Interviewer: The target is YoeB, a bacterial toxin that cleaves RNA. The site is an exposed strand near its N-terminus and the helices beside it, and the design is an 89-residue minibinder.

Target: MPKKKILFYSSGFEDYTYWQTNDKTVLKKINKLIKSIMIDGANEGIGKPEKLLGNYTGCYSRRITHEHRLVYKIEDDSICILQCRFHYKR

Starting binder: EDYLVEVEQLGPRKARLTIRAEKINLVLNVHVKSLESVMALGPIITGELFGVPLPPSPEVDFKKLIKGDPGAAKPTEEFLKQKDEILAQ

Predicted starting complex, target first:
Amino acid sequence: MPKKKILFYSSGFEDYTYWQTNDKTVLKKINKLIKSIMIDGANEGIGKPEKLLGNYTGCYSRRITHEHRLVYKIEDDSICILQCRFHYKR
Amino acid sequence: EDYLVEVEQLGPRKARLTIRAEKINLVLNVHVKSLESVMALGPIITGELFGVPLPPSPEVDFKKLIKGDPGAAKPTEEFLKQKDEILAQ
């Protein structure tokens, strides 16, 4: 069977746990976005994927809500989650 | 402080959770219905484990781990009990 890995940096994991205790509707959206990354790839699928530039070159963003973004990148067939709360700073 | 949480799906109902930090490497193989259930367990483990030094990567037999309903990213009660046993080692 093909294997799929998700790698949380500590900041991304702390954001994820914030949602787990504070707003499970947001958590469900984040889970759907992660599944879309697994299925559709880094730059296609739900959440208006956007390739980032500058200090975030190599990363992508998807919309969770108006205020929150999922920031991620793909490394060695792993989906690396950098953050999933607030906007990233450009 | 800095740590990584790696979640790997090994099959339709099997996953591996790896928590890596400078002084610890804890590997859990769990039988779950979804990756959401495994991801829900990490915060409990990282918050408690990183405050207490643990032995290097114990191999934990999870044959007794509960097949839980992952309901909205909540861990099963039996997995939480197994986590407590790991922390007591």

How do they meet?

Designer: The binder's first strand pairs with the target strand, and its first helix lies against the target helices. All structures and binding effects here are a model's predictions, presumably reasonable but not measured.

Interviewer: What happens with binder mutations D2E and P43A? D2 grazes target S10, and P43, in the helix, rests on target T17.

Designer: The mutant is predicted to bind far more tightly and becomes the incumbent. E2 still grazes S10, while A43 adds target F13. Removing proline may relax the helix, though neither mutation is tested alone.

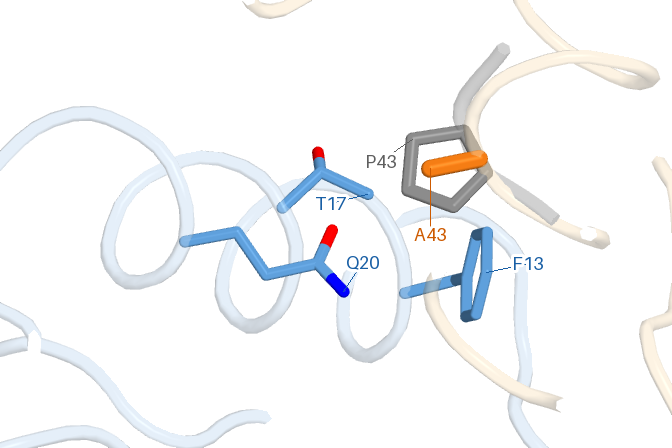
P43A with target F13, T17 and Q20, showing the old side chain in gray, the new in orange and target residues in blue. The close-ups each come from a single predicted structure, whose polar contacts are dashed; the text goes by what most predictions agree on, which may be fewer bonds.

Interviewer: And V5I with A40N? Strand residue V5 pairs with target F8 and touches F13; A40, in the helix, skims target Q20.

Designer: That ranks far worse than the incumbent. The contacts persist and offer no explanation, though larger side chains might crowd the interface.

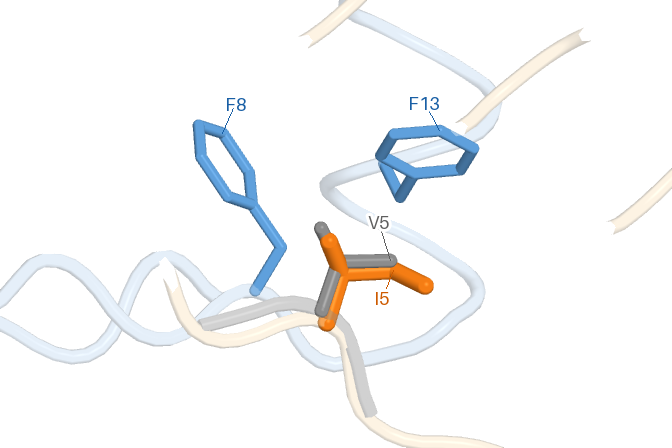
V5I with target F8 and F13.

Interviewer: What about E8N and E36I? Strand residue E8 meets target K5; helix residue E36 brushes target Y16 and N31.

Designer: Binding is predicted to be weaker. N8 keeps K5 and I36 settles against N31, but losing negative charge near target lysines may cost attraction.

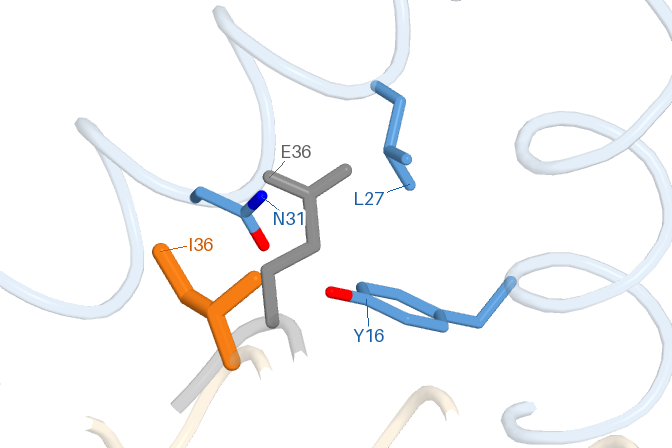
E36I with target Y16, L27 and N31.

Interviewer: Suppose E36L comes with A43H, where alanine touches target F13 and T17?

Designer: The pair is computed to be very unfavorable. L36 reaches target L27 and makes a backbone hydrogen bond to target Q20, but H43 loses F13. Histidine may be too bulky there.

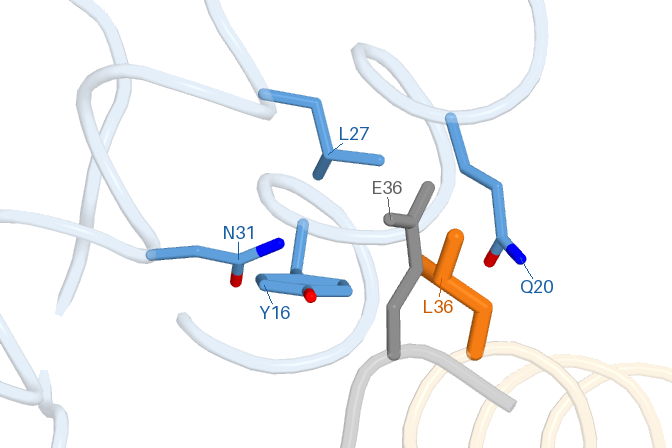
E36L with target Y16, Q20, L27 and N31.

Interviewer: How about V7M and L35I? V7 pairs with target I6, while L35, in the helix, grazes target I6 and M38.

Designer: They are predicted to diminish binding greatly. M7 keeps the pairing, and I35 has no lasting contact. Possibly valine suits the strand better, and leucine the helix.

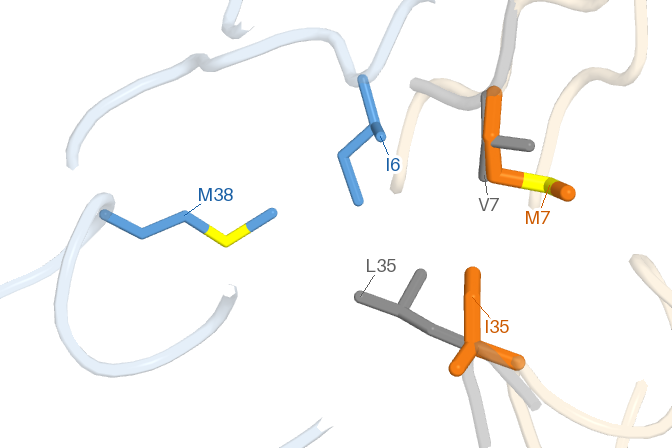
V7M and L35I with target I6 and M38.

Interviewer: And E8K, beside target K5, with E36N, near target Y16 and N31?

Designer: This mutant ranks much worse, although N36 hydrogen-bonds to target Y16, Q20 and N31, and binder E6 gains a salt bridge to K5. Repulsion between the neighboring lysines may outweigh those gains.

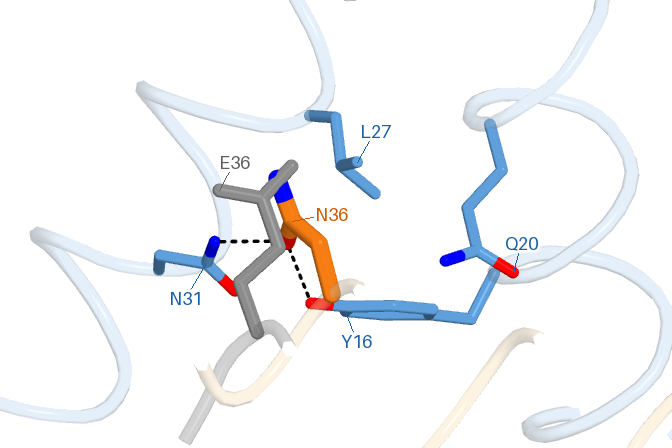
E36N with target Y16, Q20, L27 and N31.

Interviewer: What of Y3T and V52L? Strand residue Y3 pairs with target S10, covers F13 and hydrogen-bonds to E14. Loop residue V52 has no stable partner.

Designer: Predicted binding is far weaker. The binder cannot be placed reliably, so its new contacts are unknown. Losing the aromatic ring is one plausible cause.

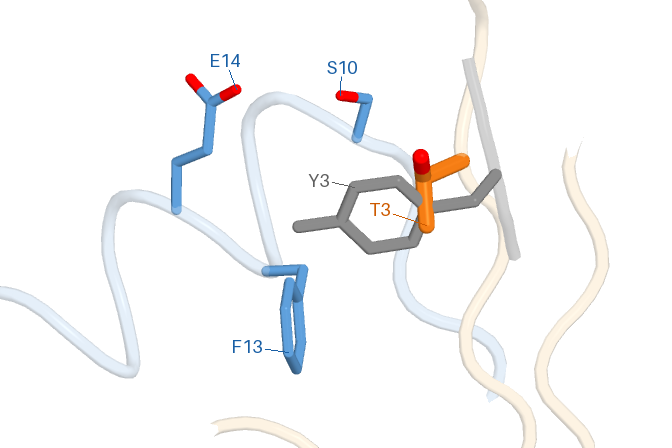
Y3T with target S10, F13 and E14.

Interviewer: What if that tyrosine changes through Y3G, alongside E6L, where the strand touches target L7?

Designer: That is computed to be strongly unfavorable. L6 keeps L7, but G3 loses the tyrosine's contacts and binder L4 leaves target Y9. Flexible glycine probably lets the strand fray.

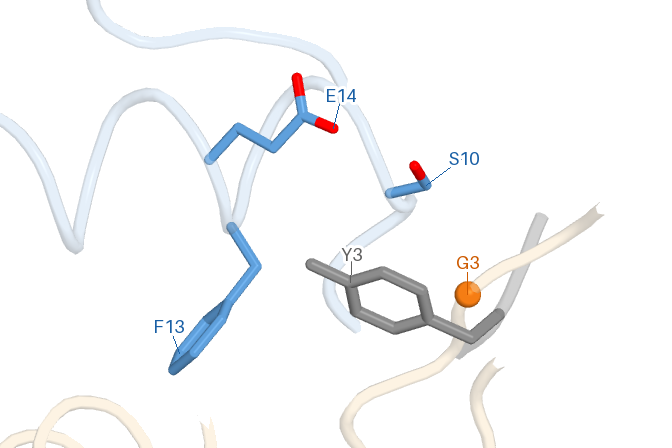
Y3G with target S10, F13 and E14.

Interviewer: And M39F with E48V, both in the helix? M39 nestles against target F8, F13 and Y16; E48 makes no regular contact.

Designer: They rank about the same, so the incumbent stays. F39 trades F13 for target I6, and binder L35 leans on target M38. This hydrophobic patch seems to accept either side chain.

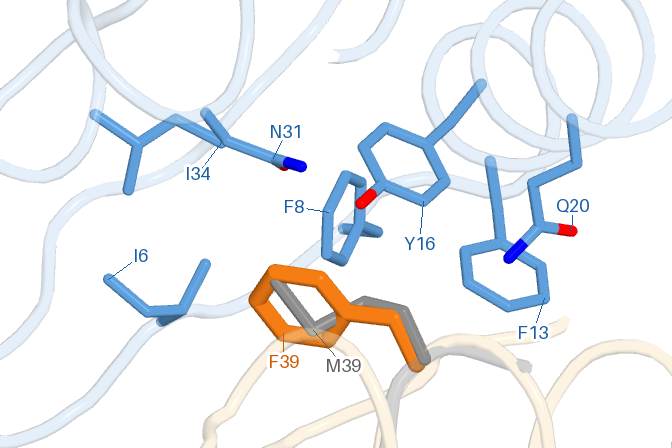
M39F with target I6, F8, F13 and Y16.

Interviewer: How does E8K, by target K5, fare with T46M, where the helix meets target F13?

Designer: The mutant is predicted to bind much more weakly. Both contacts survive, and binder E6 and L35 gain others, but binder A43 loses F13. Charge reversal or methionine's bulk could be responsible.

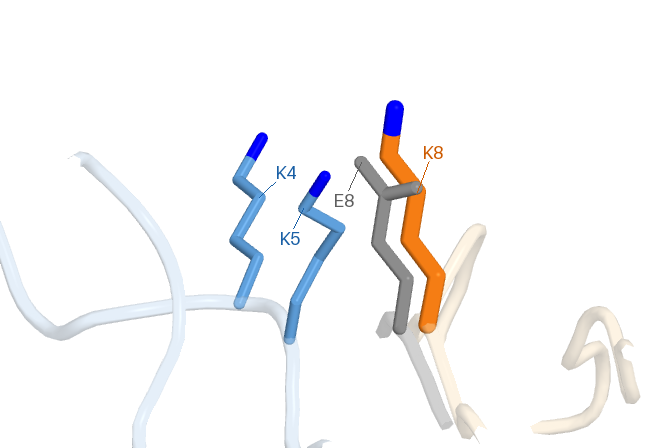
E8K with target K4 and K5.

Interviewer: What about V5A and E8D, shortening side chains that touch target F13 and K5, respectively?

Designer: Together they rank far worse. Both keep their partners, but the helix contacts shift: binder L35 and E36 gain some, while A43 loses F13. Alanine may underfill the space and weaken the strand.

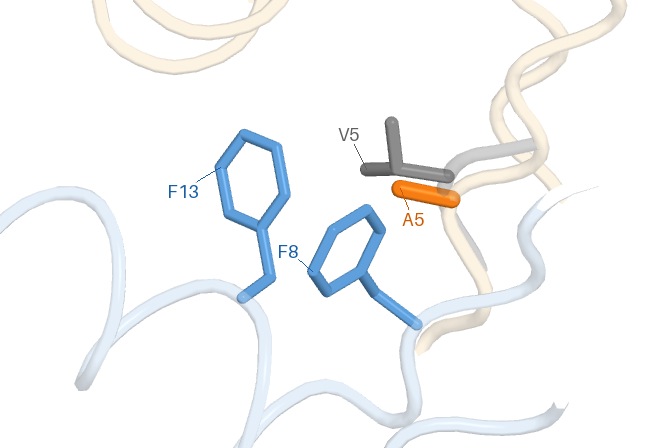
V5A with target F8 and F13.

Interviewer: And L10Q with M39Q? Strand residue L10 has no consistent partner, and M39 sits among the target's aromatic rings.

Designer: A large loss of binding is predicted. Q10 stays unengaged; Q39 hydrogen-bonds to target Y16 but loses F13. Burying a polar amide may cost more than that bond repays.

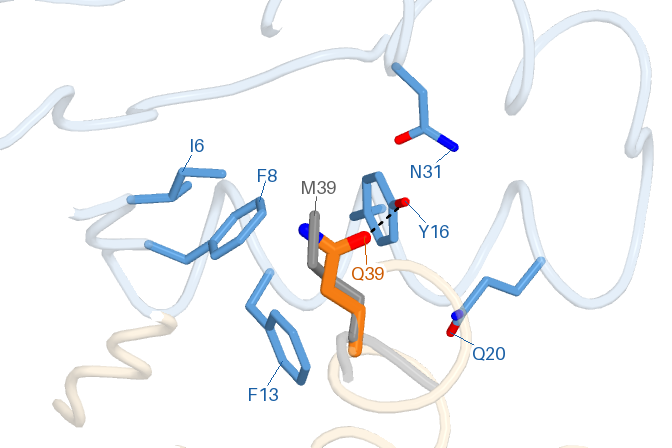
M39Q with target I6, F8, F13 and Y16.

Interviewer: Take E36N, near target Y16 and N31, with A43D, against target F13 and T17.

Designer: The combination is computed to be highly unfavorable, with no trustworthy placement to interpret. A charge pressed against F13 could be costly, but that is conjecture.

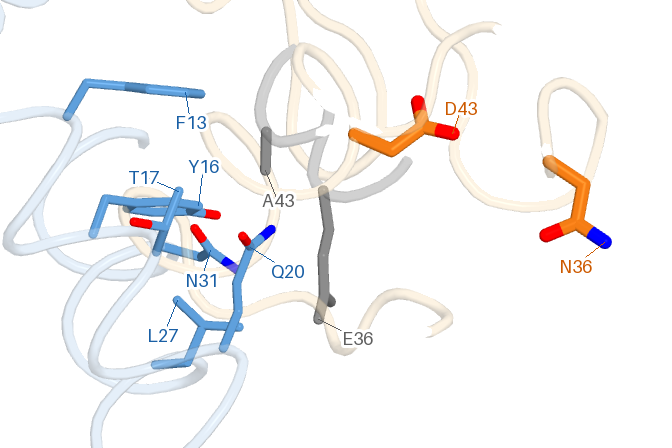
A43D and E36N laid onto the incumbent's pose, with target F13, Y16, T17 and N31.

Interviewer: What about M39F, at the aromatic patch, with G42A? That helix glycine only skims target F13.

Designer: These are predicted to boost binding, and the mutant becomes the incumbent. F39 contacts target I6, F8 and Y16, and A42 rests on F13, though binder A43 loses target T17. Since M39F with E48V changes little, alanine may be helping by filling a gap and steadying the helix, but it is never tested alone.

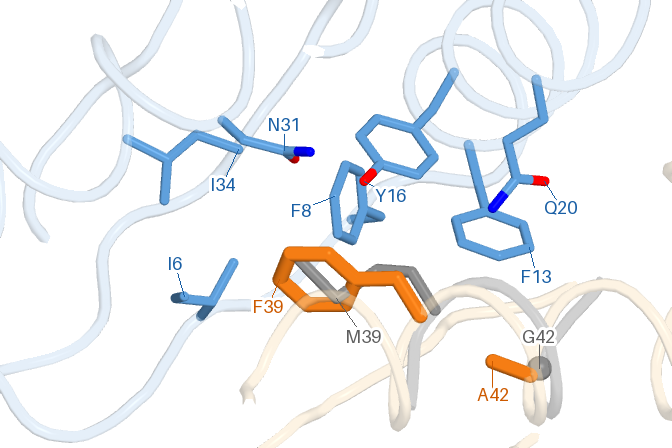
M39F and G42A with target I6, F8, F13 and Y16.

Interviewer: And E6R with E36N? E6 now brushes target K5, I6, L7 and S78; E36 touches target N31 and forms a salt bridge with K35.

Designer: They rank far worse than the new incumbent. R6 lies against K5 and L7, and N36 hydrogen-bonds to N31 without the bridge. Both mutations probably worsen the charge match.

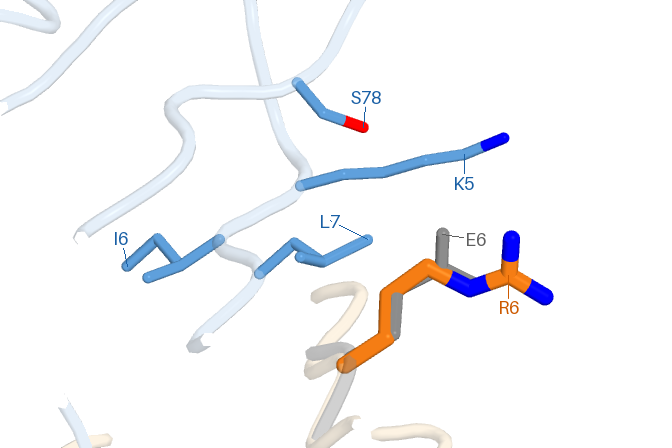
E6R with target K5, I6, L7 and S78.

Interviewer: How about V7M, paired with target I6, and E36H, at that salt bridge?

Designer: Much weaker binding is predicted. M7 adds contact with I6, but binder Q9 loses its backbone bond to target K4, and H36 lacks the bridge. Either loss could matter.

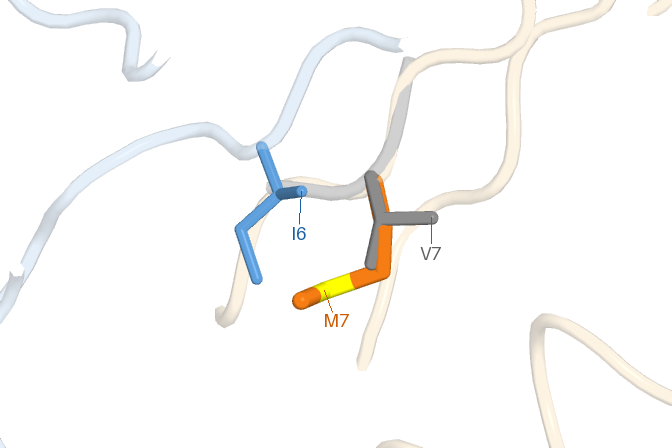
V7M with target I6.

Interviewer: What of E8T, against target K5, and P55S, in a loop grazing target Q20 and T21?

Designer: Predicted binding is essentially unchanged, and neither is kept. T8 lightly touches target K4 and K5, and S55 loses contact. Negative charge at position 8 therefore seems dispensable.

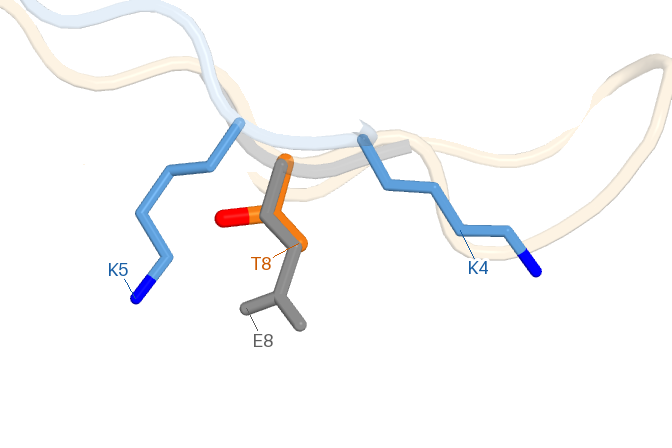
E8T with target K4 and K5.

Interviewer: And Y3W with P53S? Y3 engages target S10, F13 and E14; loop residue P53 skims target T17.

Designer: The mutant ranks about level, leaving the incumbent in place. W3 keeps those partners without the E14 hydrogen bond, S53 disengages, and binder L4 leaves target Y9. Another aromatic ring apparently suffices.

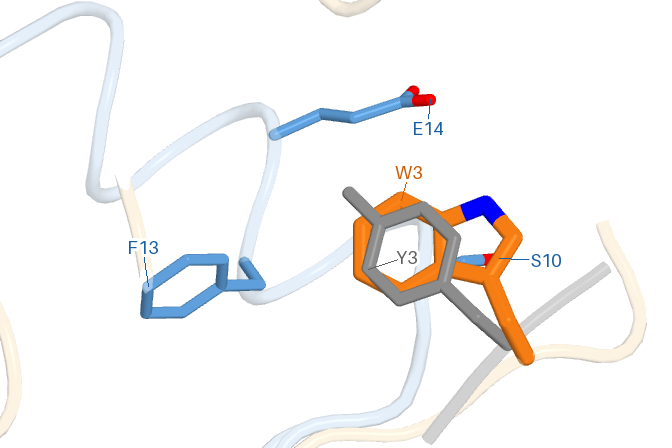
Y3W with target S10, F13 and E14.

Interviewer: Which design ranks best overall?

Designer: The one carrying D2E, M39F, G42A and P43A, which has a confidently modelled interface and is predicted to bind far more tightly than the start.

Final binder: EEYLVEVEQLGPRKARLTIRAEKINLVLNVHVKSLESVFALAAIITGELFGVPLPPSPEVDFKKLIKGDPGAAKPTEEFLKQKDEILAQ

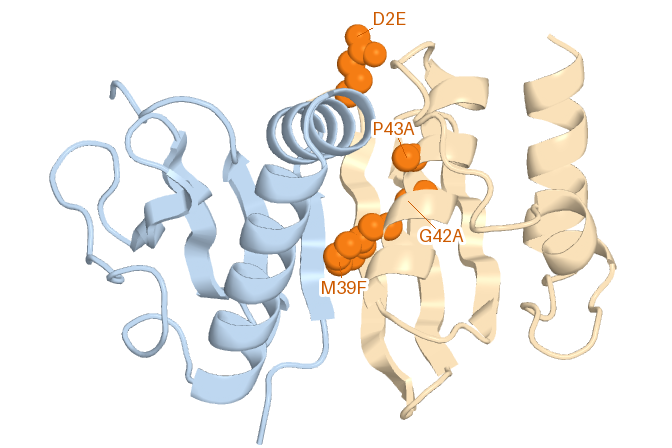
The final complex, with the target pale blue, the binder pale orange and the mutated side chains as orange spheres.

Interviewer: So what does this target want from a binder?

Designer: The predictions favor a strand whose positions 3, 5, 7 and 9 pair with the backbone of target S10, F8, I6 and K4. They prefer an aromatic ring at 3 and valines at 5 and 7.

On the binder helix, they favor a large hydrophobic residue at 39, leucine at 35 against target M38, and glutamate at 36 near target K35. Alanines at 42 and 43 join binder Y3, V5 and T46 around target F13.

The mutations come in pairs, so individual preferences remain inferences. Still, the predictions argue against positive charge at binder positions 6 and 8, a polar residue at 39, and bulk or charge at 43. Every mutant replacing E36 ranks worse, even when it gains hydrogen bonds.